Biochemist: What is the target, and where is its site?

Structural biologist: It is a C_GCAxxG_C_C family protein from Bacillota, or possibly one domain of it. The modelled site is mostly helical, with a short stretch of loop.

Biochemist: The target sequence is: MKKAVDFHREGYNCAESIIKSANEKFNLDIPVNLGSAFGGGMAVGSTCGAITAAAVVLGYLKGRKDSSERNEARAPMKEIMKAVKENYNTDNCLVLKRNGVSCDEIINFVDDLLNEVNK

The starting antibody Fv, numbered sequentially along each chain, is: VH: QVQLVQSGAEVKKPGSSVKVSCKASGYTFVLSRLSWVRQAPGQGLEYLGIIRTLSGTTNYNEKFKGRVTITADKSTSTAYMELSSLRSEDTAVYYCARLGYKSDDDPYGEDVWGQGTMVTVSS VL: DVVMTQSPLSLPVTLGQPASISCRSSQSLTDLLGKTQLYWFQQRPGQSPRRLIYKASNRESGVPDRFSGSGSGTDFTLKISRVEAEDVGVYYCMQSLVLPLTFGQGTKLEIK

Folding the sequences together gives this model.
């Protein structure tokens, strides 16, 4: 089974890679192009695309379709954000890069986080 | 309650190795990194290294590179620090700590320290 | 490595009087997002350290308001407005901007 970093090495951006990995490991069918605009920190060096793609995956798995429903995606997303900040002190694409955190490293980390919070 | 409980005191001969354990409870072990810090008698605090327990990636203080190995066992929520080629100046209390992230926007992430493990190196 | 220099190293204080501890770093501790990566720890006799102040000026939960931190760039101060008996111990500054984490030498606070 391919990991998210394998897709990244094939030319998918970090967000697309997370979505493709999630589709395979959780047996999902999220359109991969939902990740395309998140690359490069949403093109402006903002929040890392691997992290925003995790939000897409959690929304697909645990989100709601009606405003009257409980949003079960919030708690696991909070856990992802806390874990990223605990381990890297930031969720910002430019700061991660300048601190020497490779795209492959953060992609692997977020991919593994999805396994932990989706249990 | 969030706790870090370390293994007991050790007396070692020069040239040997020591492996100190740090068992975490009360939080999700794989979601936080752990730091190792030591304190020689009457001296200040000295960083040894960190581990990101989810990924296993580490950073070591270059002073100790080659002698320090930090590992984690996810199944037991336990981190380990091994120091090899011991010398008398390695006599110290060794701490593990979760130095939690905090900011104005995210005030959670309290620090938690283990109780310390005295390692005495003598002939 | 970032060198952290504390002064004084020994600080005898009369109960009820203020105390002030200085910490200097060999480089600015301000990160790219404007946050200062400077922390203060207290170590009471026979105990593990505990964090008092995060990001230069923010008190940890449960830390009395008589403790305050200030400073930016390379110069930082920990103040205790009125020293109490339980404040005896060693105080350390630490930077976390870059690895390795580095500590000041420690300031031993004693009651006169």
């Amino acid at each position: 089974m391919k990991k998210a970093v394998d897709f990244h090495r094939e030319g998918y951006n970090c967000a697309e890679s997370i979505i493709k990995s999630a589709n395979e490991k959780f047996n999902l069918d999220i359109p991969v192009n939902l990740g395309s605009a998140f690359g490069g920190g949403m093109a402006v060096g903002s929040t890392c695309g691997a992290i925003t793609a995790a939000a897409v995956v959690l929304g697909y798995l645990k989100g709601r379709k009606d405003s009257s429903e409980r949003n079960e995606a919030r708690a696991p997303m909070k856990e992802i954000m806390k874990a990223v900040k605990e381990n890297y002190n930031t969720d910002n694409c430019l700061v991660l890069k300048r601190n020497g955190v490779s795209c492959d490293e953060i992609i692997n980390f977020v991919d593994d986080l999805l396994n932990e919070v989706n249990k | 309650q969030v706790q870090l409980v370390q293994s007991g005191a050790e007396v070692k001969k020069p040239g040997s190795s020591v492996k100190v354990s740090c068992k975490a409870s009360g939080y999700t072990f794989v979601l936080s990194r752990l730091s190792w810090v030591r304190q020689a008698p009457g001296q200040g605090l000295e960083y040894l290294g960190i581990i990101r327990t989810l990924s296993g990636t580490t950073n070591y203080n270059e002073k100790f590179k080659g002698r320090v190995t930090i590992t984690a066992d996810k199944s037991t929520s336990t981190a380990y620090m091994e120091l090899s080629s011991l010398r008398s100046e390695d006599t110290a209390v060794y701490y593990c700590a979760r130095l939690g992230y905090k900011s104005d926007d995210d005030p959670y992430g309290e620090d938690v320290w283990g109780q310390g493990t005295m390692v005495t190196v003598s002939s | 490595d970032v060198v952290m220099t504390q002064s004084p190293l020994s600080l005898p204080v009369t109960l009820g009087q203020p105390a002030s501890i200085s910490c200097r770093s060999s480089q600015s501790l301000t990160d790219l997002l404007g946050k200062t990566q400077l922390y203060w720890f207290q170590q009471r006799p026979g105990q593990s350290p505990r964090r008092l102040i995060y990001k230069a000026s923010n008190r940890e939960s449960g830390v009395p308001d008589r403790f305050s931190g200030s400073g930016s760039g390379t110069d930082f101060t920990l103040k205790i407005s009125r020293v109490e008996a339980e404040d005896v111990g060693v105080y350390y500054c630490m930077q976390s901007l870059v690895l390795p984490l580095t500590f000041g030498q420690g300031t031993k606070l004693e009651i006169k």

Structural biologist: The structures and outcomes all come from computation, not from an assay. Each mutation is made on the best design so far, the baseline, and compared with it.

Biochemist: In the first trial, how does V to H at heavy position 30, in CDR-H1, compare?

Structural biologist: The starting design has no reliable placement on the target, so the valine's contacts are unknown. The variant probably underperforms the baseline. Its placement is also uncertain, leaving no structural explanation.

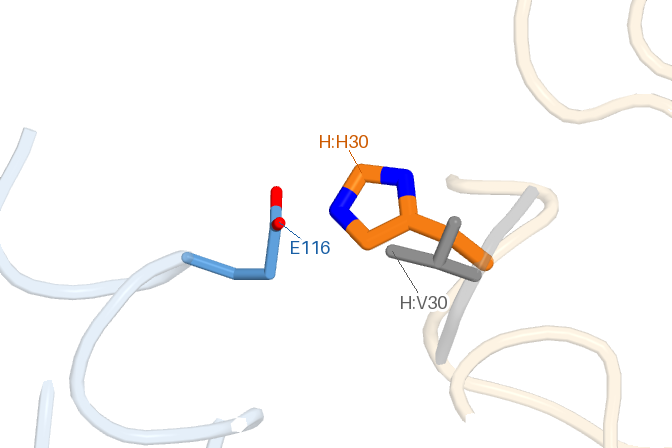
V to H at heavy position 30 near target E116, with the old side chain gray, the new one orange and target residues blue. Here and below, any dashes link polar atoms that lie close in one sampled model; some don't hold up in repeat predictions, and the text doesn't count them.

Biochemist: Does Y to D at heavy position 108, in CDR-H3, raise binding?

Structural biologist: The tyrosine's contacts are likewise unknown. Predicted binding rises greatly, and this becomes the baseline. The aspartate makes no consistent target contact, so the benefit may be indirect, perhaps through the loop's shape or charge.

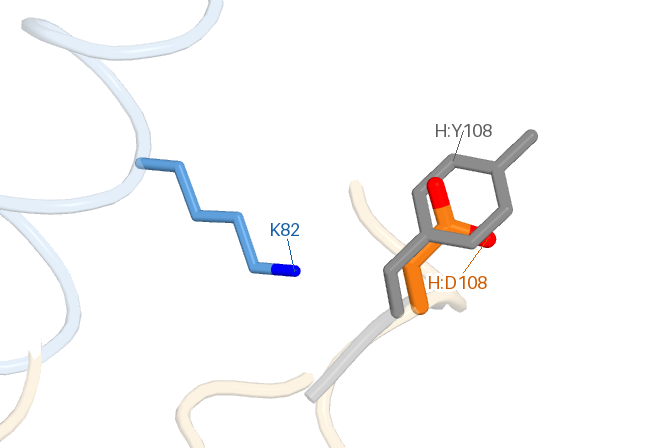
Y to D at heavy position 108, with target K82.

Biochemist: What affinity change is expected for V to T at heavy position 30?

Structural biologist: The valine now rests against target E116. No change to speak of is predicted, so it stays. Threonine keeps that contact and adds a hydrogen bond to E116, which may only replace bonds to water.

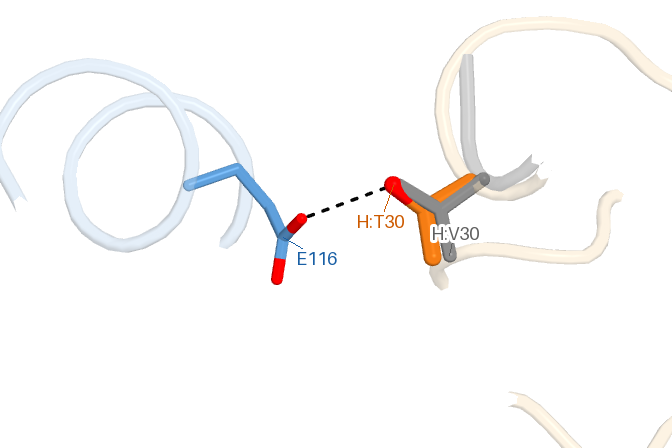
V to T at heavy position 30, with target E116.

Biochemist: What is the effect of S to R at heavy position 55, in CDR-H2?

Structural biologist: The serine just grazes target F109. Predicted affinity increases, and the mutation is carried forward. Arginine lies against target N108 and D112 and forms a salt bridge with D112. Its reach and positive charge likely suit this acidic spot.

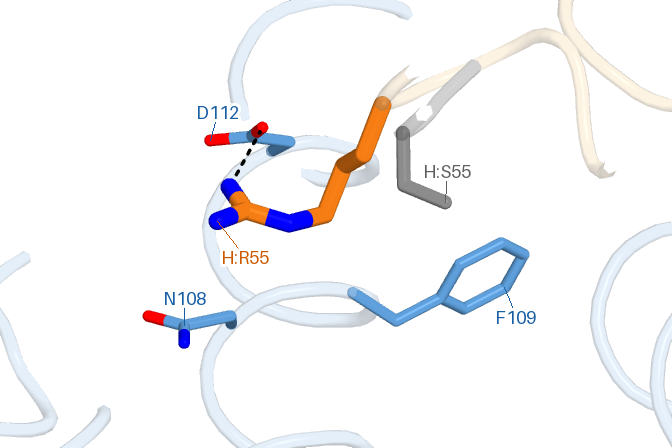
S to R at heavy position 55, with target N108, F109 and D112.

Biochemist: How does R to L at heavy position 55 fare against that baseline?

Structural biologist: It replaces the arginine touching target N108 and D112, and probably underperforms. Leucine contacts both, plus target F109, but cannot form the salt bridge. That suggests charge matters more here than added nonpolar contact.

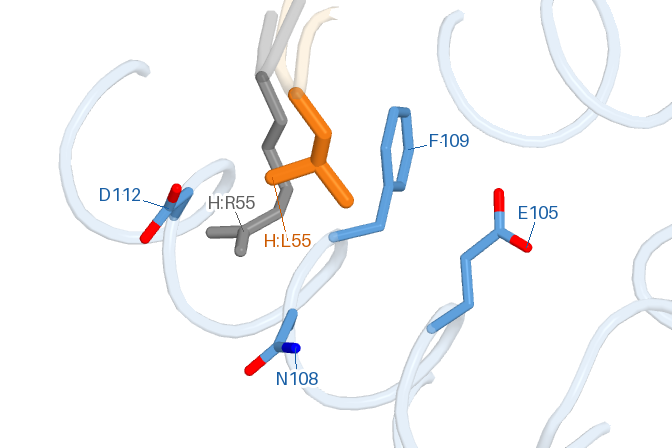
R to L at heavy position 55, with target E105, N108, F109 and D112.

Biochemist: Does N to Y at light position 58, in CDR-L2, strengthen binding?

Structural biologist: The asparagine has no lasting contact with the target. Predicted binding is flat, so the baseline stands. Tyrosine finds no partner either, apparently being too far from the interface.

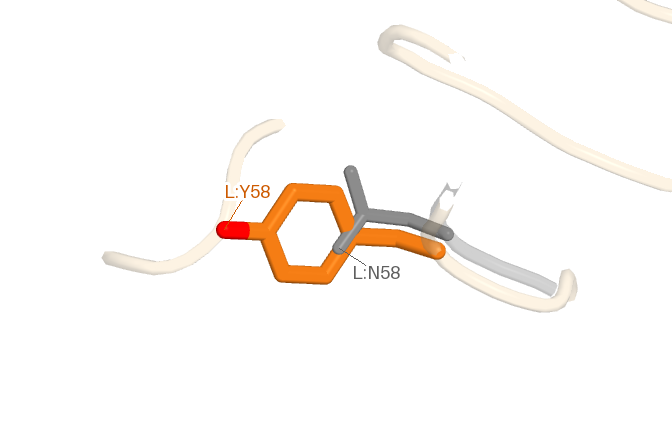
N to Y at light position 58, with no target residue close enough to draw.

Biochemist: What change is expected from R to Y at heavy position 55?

Structural biologist: Again, the arginine meets target N108 and pairs with D112. A large decrease in affinity is predicted, and the antibody can no longer be placed with confidence. Losing the salt bridge may be compounded by a bulky, rigid ring that fits poorly.

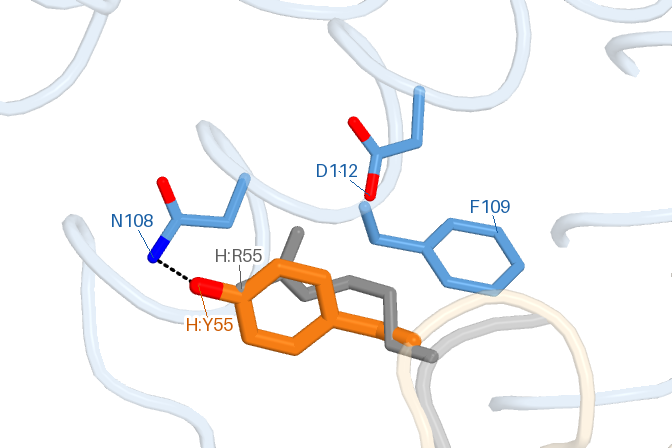
R to Y at heavy position 55, with target N108, F109 and D112.

Biochemist: How does L to K at heavy position 54, also in CDR-H2, affect affinity?

Structural biologist: The leucine nestles among target F109, D112, L113 and E116. Predicted affinity falls sharply, so leucine stays. The variant has no dependable pose to inspect, but F109 and L113 plausibly need a hydrophobic partner, and burying a charge there could be costly despite the nearby acids.

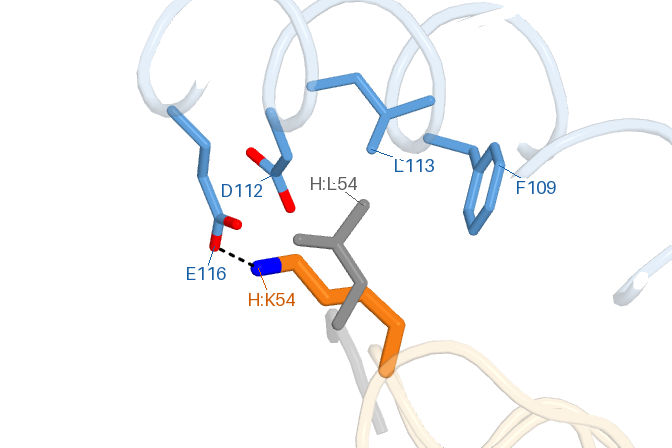
L to K at heavy position 54, with target F109, D112, L113 and E116.

Biochemist: How does R to T at heavy position 55 compare with the baseline?

Structural biologist: The baseline still has arginine against target N108 and D112. The variant probably does worse. Threonine touches target F109 and D112 without a salt bridge, again pointing to the value of the charge pair.

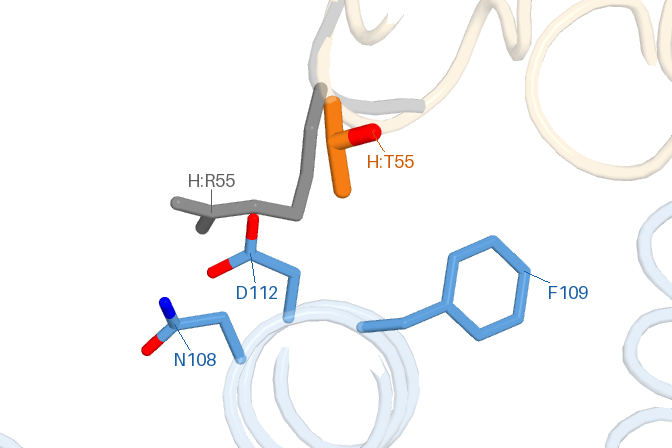
R to T at heavy position 55, with target N108, F109 and D112.

Biochemist: Does S to L at light position 96, in CDR-L3, raise binding?

Structural biologist: The serine only brushes target N89. Modelled binding is about the same, and serine is retained. Leucine's contact with N89 is just as slight. Elsewhere, heavy D106 gains a salt bridge with target K85, while heavy Y101 loses its backbone hydrogen bond to target E86, and these may offset each other.

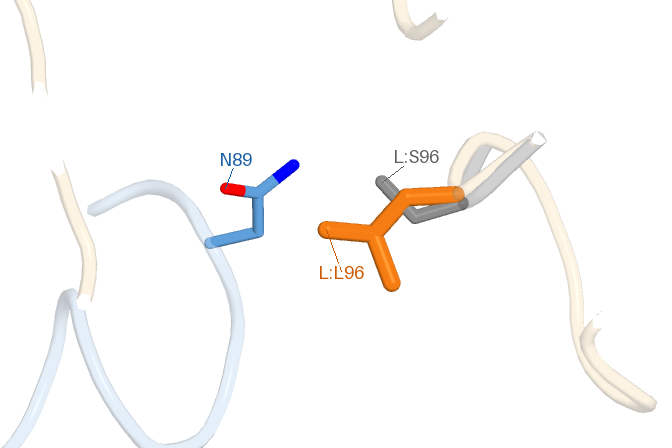
S to L at light position 96, with target N89.

Biochemist: What is the expected change for Q to F at light position 37, in CDR-L1?

Structural biologist: The glutamine scarcely reaches target N89. An increase in affinity is predicted, making this the baseline. Phenylalanine settles against N89, and the backbone of light S96 gains a hydrogen bond to the same residue, although heavy Y101 loses its backbone bond to target E86. The ring's broad face probably helps seat this target loop.

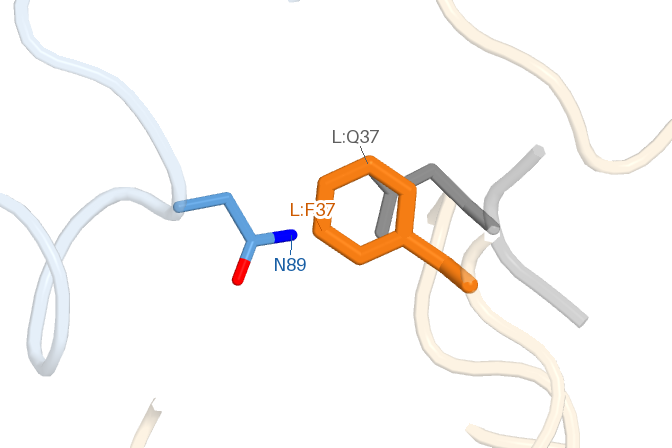
Q to F at light position 37, with target N89.

Biochemist: What does D to W at heavy position 106, in CDR-H3, do to affinity?

Structural biologist: The aspartate skims target K82 and K85. No discernible effect is predicted, so it remains. Tryptophan lies against target M81, K82 and K85, but heavy R98 now sits close to target K82. Repulsion between those positive charges may cancel the extra packing.

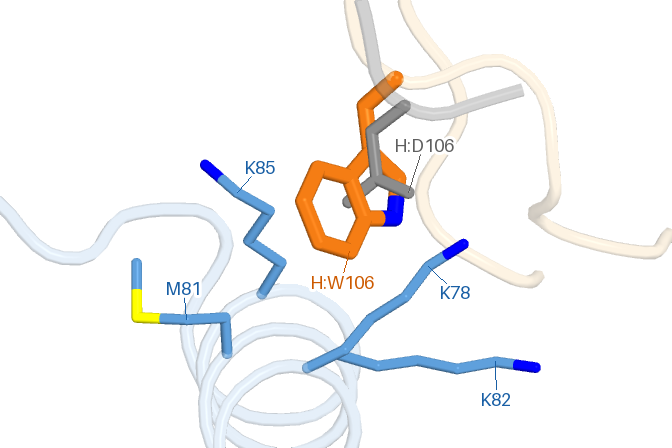
D to W at heavy position 106, with target K78, M81, K82 and K85.

Biochemist: How does T to R at heavy position 28, in CDR-H1, compare?

Structural biologist: The threonine has no stable target partner. The variant probably matches the baseline and is not kept. Arginine contacts target E79, forms salt bridges with E79 and E116, and hydrogen bonds to the E116 backbone. These contacts don't explain the flat result, though ordering a flexible side chain may cost what they gain.

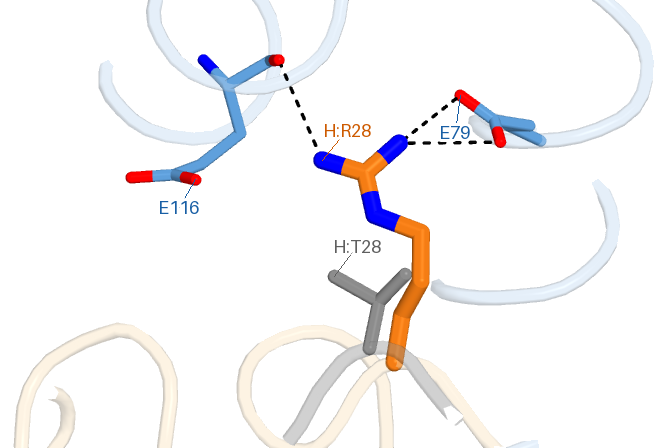
T to R at heavy position 28, with target E79 and E116.

Biochemist: On the current baseline, does N to Y at light position 58 raise binding?

Structural biologist: The asparagine still makes no regular target contact. Computed binding is again flat, and asparagine stays. Tyrosine presumably remains out of reach.

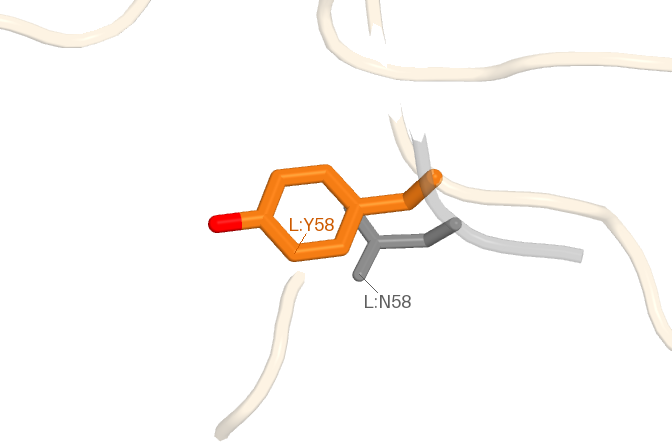
N to Y at light position 58, with no target residue near enough to show.

Biochemist: Which design is best overall?

Structural biologist: The one combining Y to D at heavy position 108, S to R at heavy position 55 and Q to F at light position 37. It is predicted to bind far better than the start, with a confidently modelled interface.

Its sequence is: VH: QVQLVQSGAEVKKPGSSVKVSCKASGYTFVLSRLSWVRQAPGQGLEYLGIIRTLRGTTNYNEKFKGRVTITADKSTSTAYMELSSLRSEDTAVYYCARLGYKSDDDPDGEDVWGQGTMVTVSS VL: DVVMTQSPLSLPVTLGQPASISCRSSQSLTDLLGKTFLYWFQQRPGQSPRRLIYKASNRESGVPDRFSGSGSGTDFTLKISRVEAEDVGVYYCMQSLVLPLTFGQGTKLEIK

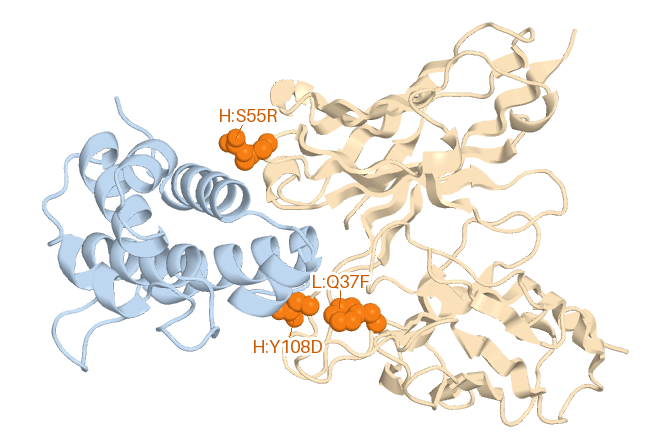
The whole final complex, with the target pale blue, the binder pale orange and side chains that differ from the start as orange spheres.

Biochemist: So what does this target want from a binder?

Structural biologist: The predictions favor hydrophobic leucine at heavy position 54 against target F109 and L113, arginine at heavy 55 paired with target D112, and an aromatic ring at light 37 against target N89. They strongly prefer aspartate to tyrosine at heavy 108, seemingly for indirect reasons.

Positions these trials leave unvaried also carry the modelled interface. Heavy L31, R33 and R52 hydrogen bond with target N87, heavy R52 and R98 pair with target E105 and E86 respectively, and heavy Y101 covers target K85, E86 and N89. Light L32 and L33 give target V95 nonpolar partners.

The predictions disfavor lysine at heavy 54, histidine at heavy 30 in the starting design, and leucine, threonine or especially tyrosine in place of heavy R55. Extra contacts at heavy 28, 30 and 106 bring no predicted gain, so a new contact alone is a poor reason to keep a mutation.